The target is the DNA mismatch repair protein MutT from Bacillales.

Target sequence: MKKWFGSAAICVNDNYEVLMVRAKESDTWEVPSGSIEEGETPEECCVREVREETGYTVEVKELLFVKTSVIEEVNVKAHYFLVEIVGESTGIEDPDEIIDEVDWKSLSEIVKHKLTYAEDEKILANIVKSQMLHG

Starting nanobody, numbered sequentially along the chain: QVKLQESGGGLVQPGESLTLSCAVSVRIRYSNNVGWYRQAPGKQREMVASIFLGDDKKYLDSVKGRFTVSRDNTKNTVKLQMNSLKPEDTAIYYCNALFIRPTSGREYWGQGTQVTVSS

Modelled complex:
């Protein structure tokens, strides 16, 4: 079975909103993410994908977990990082030209409007609540 | 929008060769799954040749040794070299791409190009 390696970024602001992106053909919002390129660490991939898909420059603060799954008969391994914004957005520069929207979404919005996949909703709820307790 | 556009189809005699090309409107990465499918009249669409992560390739048994799939990520193209063509290879050939993200996959198809091998 084929393998896919990538990184995803969870960025929560001071209002406890999550940085999310949406593809042109999708009604579904997701966290910034993508595949690790040759010679790239998971952390470098994470920073690059946030830059490309949102225009923000971030620092990786923590590896939260590694998720493994099967999507369309592909073994998917994704590193989820907590990140912090360290620079203003310069706009989407997605070389894949797939992502066309960036926004900050509250957990309430995500749940009420079913903005993302159920699995991702659970992940985001746990992380946002953790930030509220420690923050 | 992601768009895939095939070219290079046509009418040929048995034993001849064709090269199909697929232009992809976005950057192809090593992690994207790309390939070719075909559909003959009255038949179901079938995988002909695919490229997976790390340039790993899979072929339909009946085309192994005759067809070669390749991609050029700098030119955003996927190619299918078809040698020793047979009347049984007559079909509409479709380019396909699958873009993977941590929780989702999105699949895209071209409009197809006709390949006809005279009987």
């Amino acid at each position: 079975m084929k393998k896919w390696f990538g990184s995803a970024a969870i960025c929560v602001n001071d209002n406890y909103e999550v940085l999310m992106v949406r593809a042109k053909e999708s009604d579904t919002w997701e966290v910034p993410s993508g595949s690790i390129e040759e010679g790239e660490t998971p952390e470098e991939c994470c920073v690059r994908e946030v830059r490309e898909e949102t225009g923000y420059t971030v620092e990786v603060k923590e590896l939260l977990f590694v998720k493994t799954s099967v999507i369309e008969e592909v073994n998917v391994k994704a590193h989820y990082f907590l990140v912090e914004i360290v620079g203003e957005s310069t706009g989407i520069e997605d070389p894949d030209e797939i992502i066309d929207e960036v926004d900050w979404k509250s957990l309430s919005e995500i749940v009420k409007h079913k903005l993302t996949y159920a699995e991702d909703e659970k992940i985001l709820a746990n992380i946002v609540k953790s930030q509220m307790l420690h923050g | 929008q992601v768009k895939l556009q095939e070219s290079g189809g046509g009418l040929v005699q048995p034993g001849e060769s064709l090269t199909l090309s697929c232009a992809v409107s976005v950057r192809i990465r090593y992690s994207n799954n790309v390939g070719w499918y075909r559909q003959a009249p009255g038949k179901q669409r079938e995988m002909v040749a695919s490229i997976f992560l790390g340039d790993d390739k899979k072929y339909l048994d009946s085309v192994k040794g005759r067809f070669t799939v390749s991609r050029d990520n700098t030119k955003n193209t996927v190619k299918l070299q078809m040698n020793s063509l047979k009347p049984e290879d007559t079909a509409i050939y479709y380019c396909n791409a699958l873009f993977i993200r941590p929780t989702s996959g999105r699949e895209y198809w071209g409009q197809g190009t006709q390949v006809t091998v005279s009987s």

Every structure and binding outcome here is a computed prediction, not a measurement.

## Design 1: P102K

Q: Is the P102K variant predicted to bind worse than the starting design?

A: Yes, far worse. The binder's P102, in CDR3, nestles against the target's W4, S33 and A78. With lysine, the complex cannot be modelled reliably. A long, charged side chain probably fits this spot poorly.

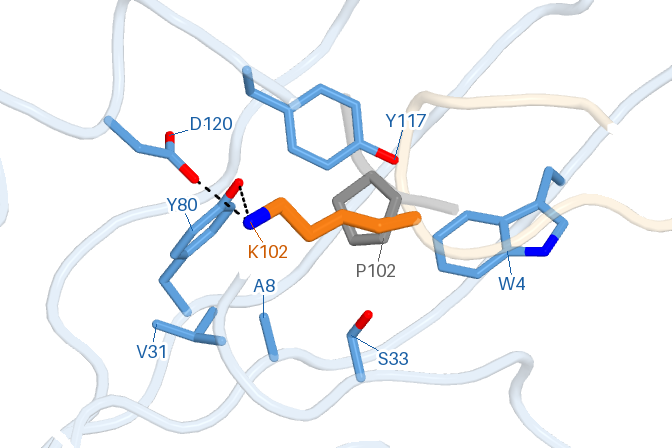
P102K near the target's W4, S33 and Y80, with the old side chain gray, the new one orange and target residues blue. In every panel, a dashed line is a polar contact in that particular model; the text goes by what most predictions agree on, which may be fewer bonds.

## Design 2: R101T

Q: If we swap in R101T, does the modelled hold on the target change?

A: Yes, it weakens. CDR3's R101 forms salt bridges with the target's E30 and E53 and hydrogen bonds with its V31 and S33. Threonine, short and neutral, is unlikely to replace that network, and the variant's placement is uncertain.

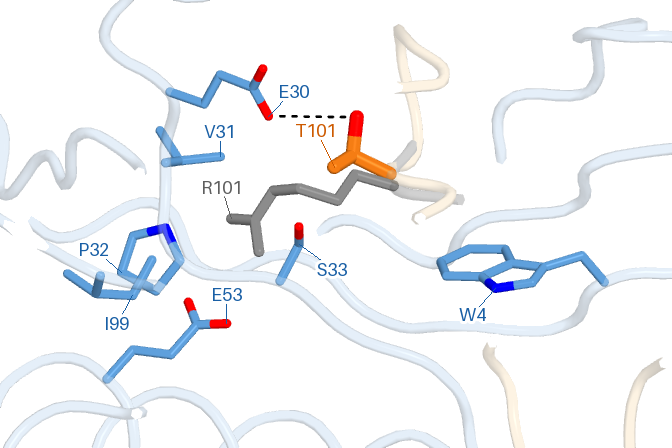
R101T with the target's E30, V31, S33 and E53.

## Design 3: F52L/I100P

Q: Is F52L/I100P positive, negative or null for predicted affinity?

A: Strongly negative, most likely. The binder's F52, in CDR2, touches the target's K2, while I100, in CDR3, rests against its W4 and I71. No dependable binding mode emerges, and either swap could be responsible.

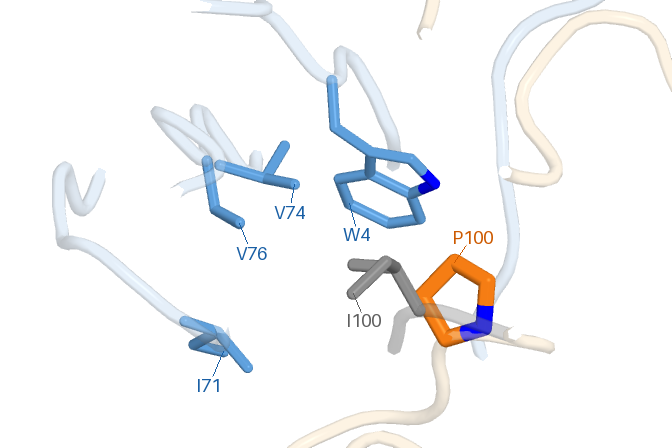
I100P, laid onto the earlier pose, near the target's W4, I71 and V74.

## Design 4: P102Y

Q: Is P102Y expected to make the binder stickier?

A: No, much less sticky. Like lysine, tyrosine leaves the complex without a convincing pose. The space beside the target's W4, S33 and A78 may be too tight, or the loop may need proline's rigidity.

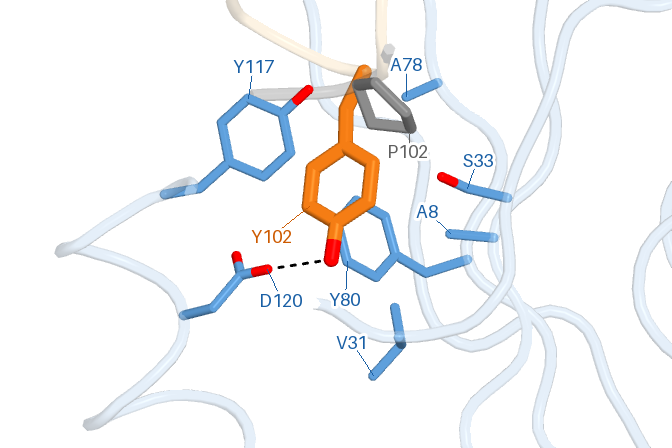
P102Y among the target's S33, A78, Y80 and Y117.

## Design 5: L98G

Q: Does L98G favour or disfavour predicted binding?

A: It strongly disfavours it. The binder's L98 leans on the target's E72, and with glycine the docking becomes unreliable. That contact seems too modest to explain the loss, so leucine may also brace CDR3.

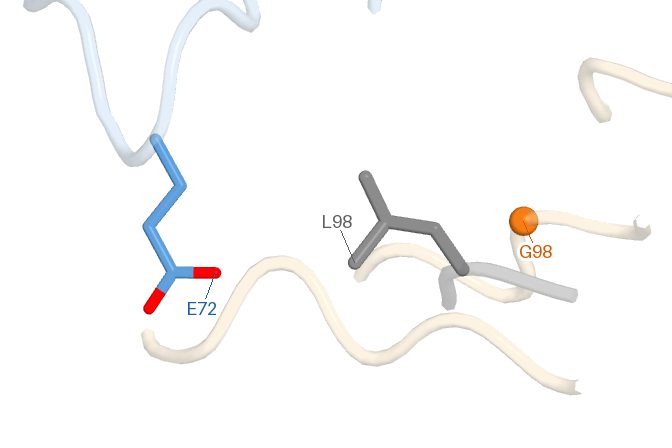
L98G beside the target's E72.

## Design 6: T103W

Q: If T103W were made, would predicted binding suffer?

A: Yes, badly. CDR3's T103 hydrogen bonds to the target's K67 and D120 and sits against its Y117. Tryptophan lacks the hydroxyl and probably crowds the site, and no trustworthy pose is found.

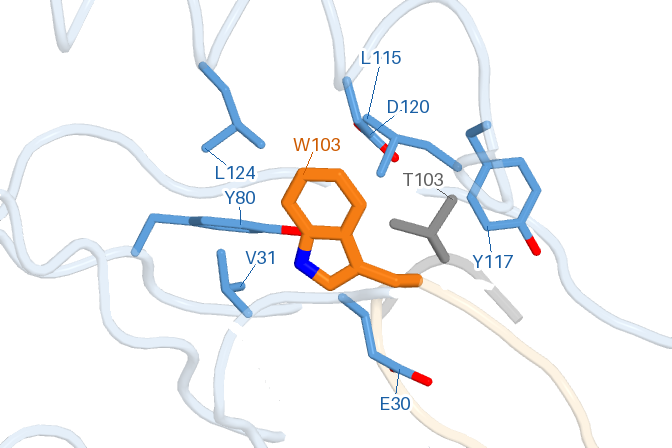
T103W near the target's Y80, Y117 and D120.

## Design 7: R29N

Q: Is the R29N variant predicted to bind worse than the starting design?

A: No, it is about equivalent. CDR1's R29 forms salt bridges with the target's E37, E49 and E52, but also lies near the target's positive R48. Asparagine makes no lasting contact. Gains elsewhere, including a backbone hydrogen bond from the binder's R27 to the target's D96, may compensate. The starting design stays.

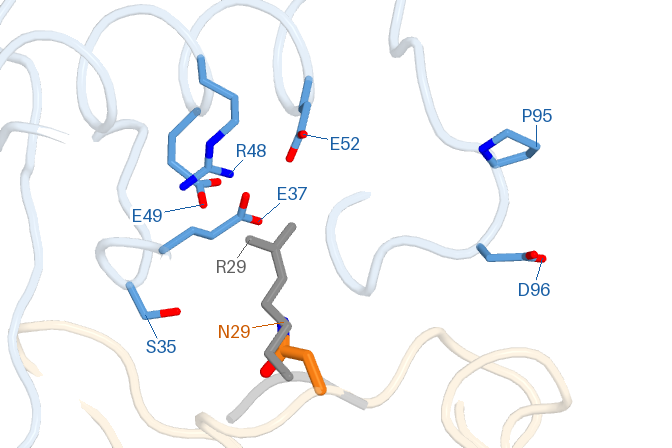
R29N with the target's E37, R48, E49 and E52.

## Design 8: S31G/N33D

Q: If we swap in S31G/N33D, does the modelled hold change?

A: Yes, it holds on better. In CDR1, glycine gives up S31's hydrogen bond to the target's S35 and only grazes S35 and W4. Where the binder's N33 had no stable partner, aspartate forms a salt bridge with the target's K2. The binder's Y30 and F52 also gain contacts.

The new charge pair is a plausible cause, though neither swap is tested alone. Both carry forward in the best design so far.

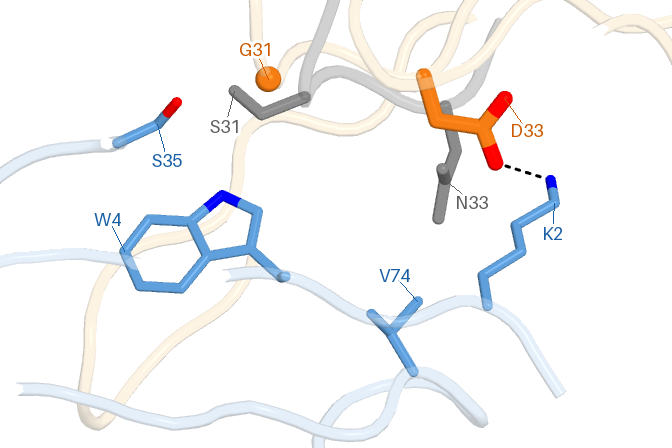
S31G/N33D with the target's K2, W4 and S35.

## Design 9: Y30R

Q: How does Y30R rate for predicted affinity: positive, negative or null?

A: Null, most likely. CDR1's Y30 lies along the target's I36, E37 and E38, with a backbone hydrogen bond to its S35. Arginine trades these for a salt bridge with E38, apparently an even exchange. Tyrosine stays.

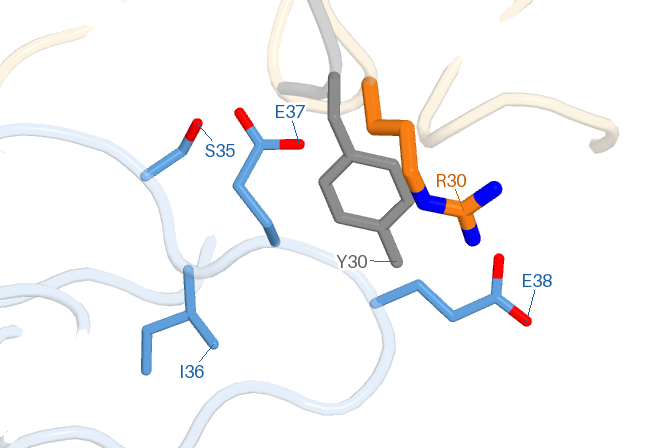
Y30R beside the target's S35, I36, E37 and E38.

## Design 10: F99D/P102V

Q: Is F99D/P102V likely to make the binder stickier?

A: No, it is predicted to be less sticky. The binder's F99 rests on the target's I98, a hydrophobic contact that aspartate loses. Valine at 102 still meets the target's W4, but exchanges S33 and A78 for V74 and V76. The pose shifts, and the binder's D33 loses its salt bridge. The two swaps' effects cannot be separated.

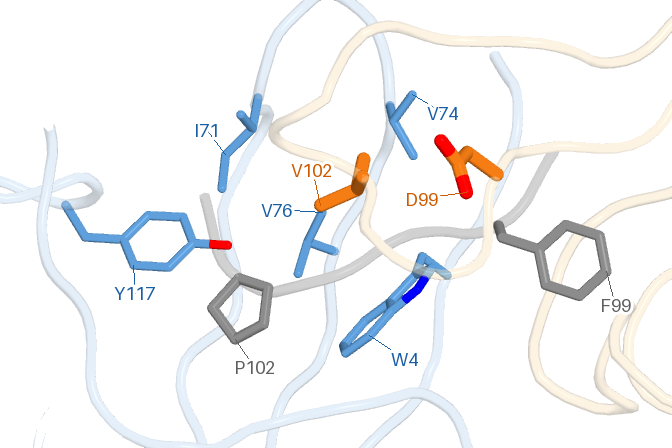
F99D/P102V, with the old binder laid onto the new pose, near the target's W4, V74 and V76.

## Design 11: S50R/G105D

Q: Does S50R/G105D favour or disfavour binding in the model?

A: It heavily disfavours it. CDR2's S50 only brushes the target's K2, and CDR3's G105 its I71. The variant has no credible pose. Arginine might repel K2, or aspartate might strain the loop, but the cause is unresolved.

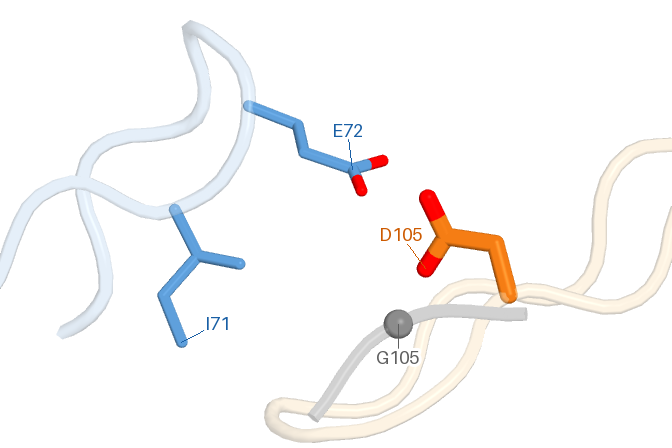
G105D near the target's I71 and E72.

## Design 12: G31Q/R101K

Q: Would predicted binding suffer with G31Q/R101K?

A: Yes, severely. Glutamine makes fuller contact than glycine with the target's W4 and S35 and hydrogen bonds to its I36 backbone, though the binder's Y30 loses I36. Lysine keeps the salt bridge to the target's E53, but drops the one to E30 and the hydrogen bond to V31. Charge alone may not replace arginine's branched tip, although glutamine could share the blame.

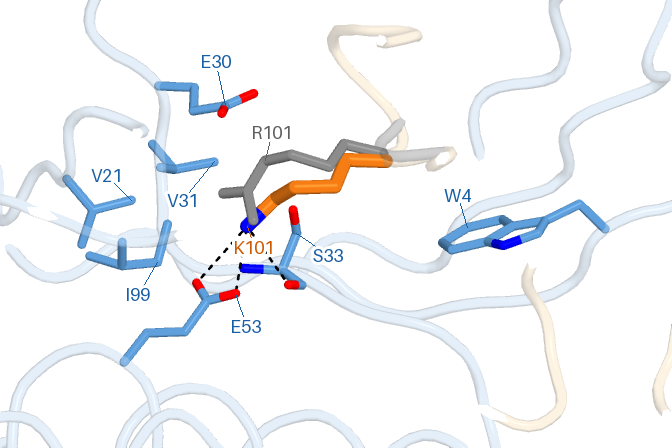
R101K with the target's E30, V31, S33 and E53.

## Design 13: R29H

Q: Is R29H predicted to bind worse than the best design so far?

A: No, it is better. Histidine gives up arginine's salt bridges to the target's E37, E49, E52 and D96, escapes the nearby R48 and hydrogen bonds to E97. The binder's R27 gains a salt bridge with the target's D94, and its V2 and V26 reach the target's I98.

Asparagine also avoided R48 without improving the earlier design, so these new contacts may be what counts. R29H carries forward.

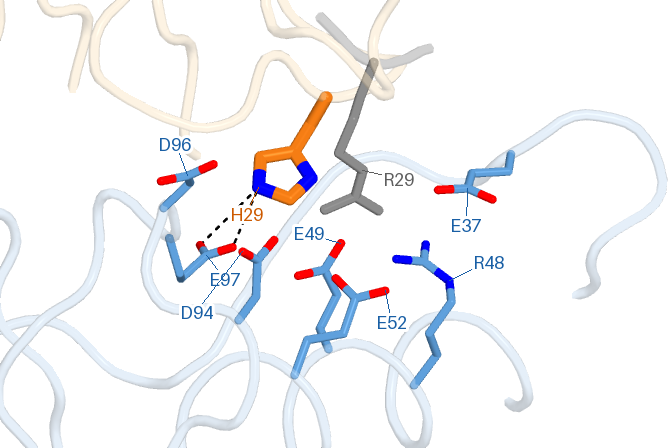
R29H with the target's E37, R48, D96 and E97.

## Design 14: F52L

Q: If we swap in F52L alone, does the modelled grip change?

A: Yes, it loosens sharply. The binder's F52 now spans the target's K2, K3 and W4, whereas leucine reaches only K2. The broad aromatic ring seems necessary to cover this stretch.

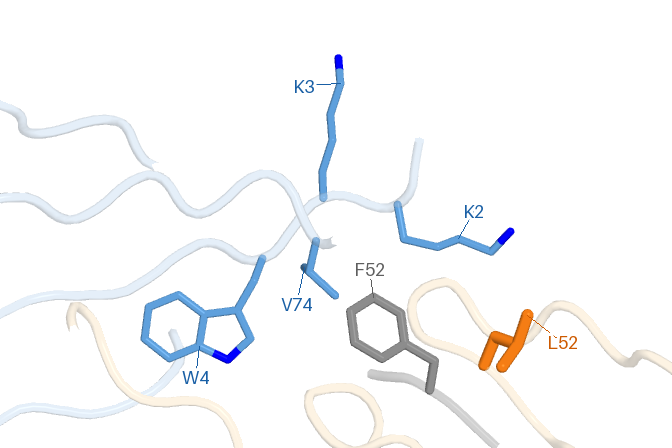
F52L against the target's K2, K3, W4 and V74.

## Design 15: R101L

Q: Is R101L positive, negative or null for computed affinity?

A: Very negative, most likely. Leucine's side chain offers neither charge nor hydrogen bonds to the target's E30, E53, V31 and S33, and the model cannot place the binder with any certainty. As with threonine, losing arginine's polar network is the probable cause.

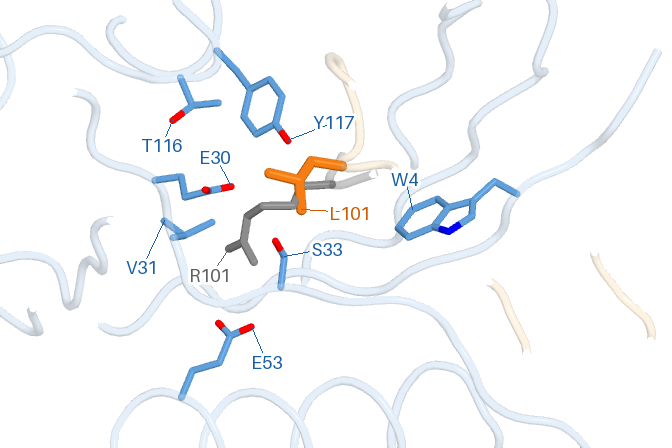
R101L among the target's E30, V31, S33 and E53.

## Design 16: I100F

Q: Is I100F expected to make the binder stickier?

A: No, far less sticky. The binder's I100 now tucks against the target's W4 and V74, and phenylalanine yields no reliable complex. Both side chains are hydrophobic, so size or shape is the likely problem.

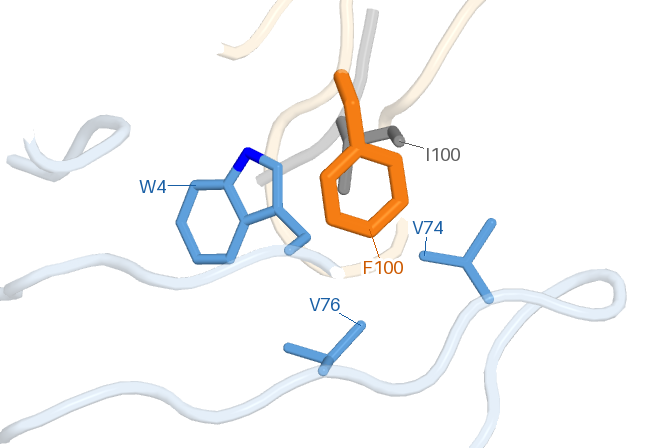
I100F beside the target's W4, V74 and V76.

## Design 17: E107H

Q: Does E107H favour or disfavour predicted binding?

A: It favours it. CDR3's E107 sits close to the target's E72, negative against negative. Histidine instead rests on E72 and hydrogen bonds to it, plausibly turning repulsion into attraction. Nearby, the binder's P102 gains the target's Y80, and R106 moves its salt bridge from the target's E30 to E25. E107H carries forward.

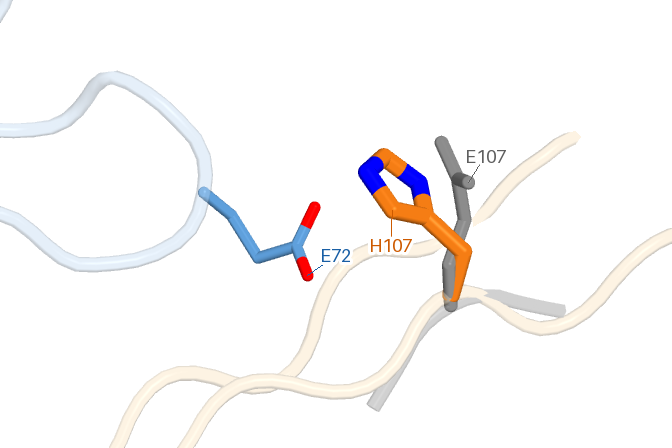
E107H next to the target's E72.

## Design 18: F52L/S104I

Q: If F52L/S104I were made, would predicted binding suffer?

A: Yes, greatly. Leucine again keeps only the target's K2, losing K3, W4 and V74. In CDR3, isoleucine stays against the target's Y117 but forfeits serine's hydrogen bond to E30. F52L was very costly by itself, so S104I's share is unknown.

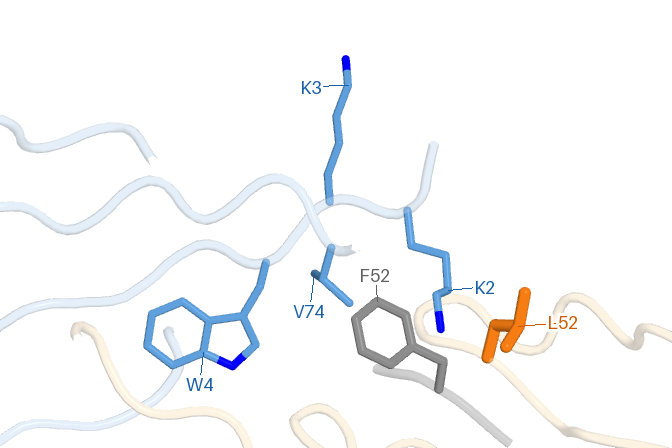
F52L with the target's K2, K3, W4 and V74.

## What this target wants

The best design overall is Design 17, carrying R29H/S31G/N33D/E107H. It is predicted to bind far better than the start, with a confidently modelled interface.

Final sequence: QVKLQESGGGLVQPGESLTLSCAVSVRIHYGNDVGWYRQAPGKQREMVASIFLGDDKKYLDSVKGRFTVSRDNTKNTVKLQMNSLKPEDTAIYYCNALFIRPTSGRHYWGQGTQVTVSS

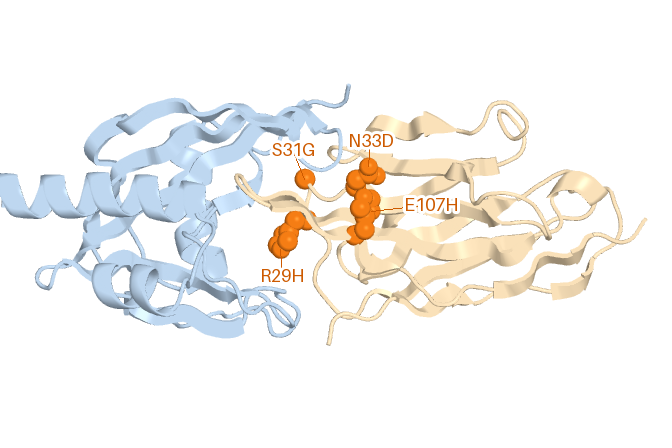
The final complex, with the target pale blue, the binder pale orange and side chains that differ from the start as orange spheres.

The predictions favour keeping the binder's CDR3 core: leucine at 98, isoleucine at 100 and proline at 102 for shape, arginine at 101 for the target's E30 and E53, and a small hydroxyl-bearing threonine at 103 for its K67 and D120. In CDR2, they favour an aromatic ring at 52 across the target's K2 to W4.

Around that core, they favour histidines at binder positions 29 and 107, bonding to the target's E97 and E72, and glycine at 31 together with aspartate at 33, which pairs with the target's K2. Binder position 30 accepts tyrosine or arginine.

They disfavour bulkier side chains at 100, 102 and 103, stripping 98 to glycine, shrinking 52, neutralising 101 and placing a negative charge beside the target's E72. Here, a well-fitted side chain appears to matter more than extra salt bridges.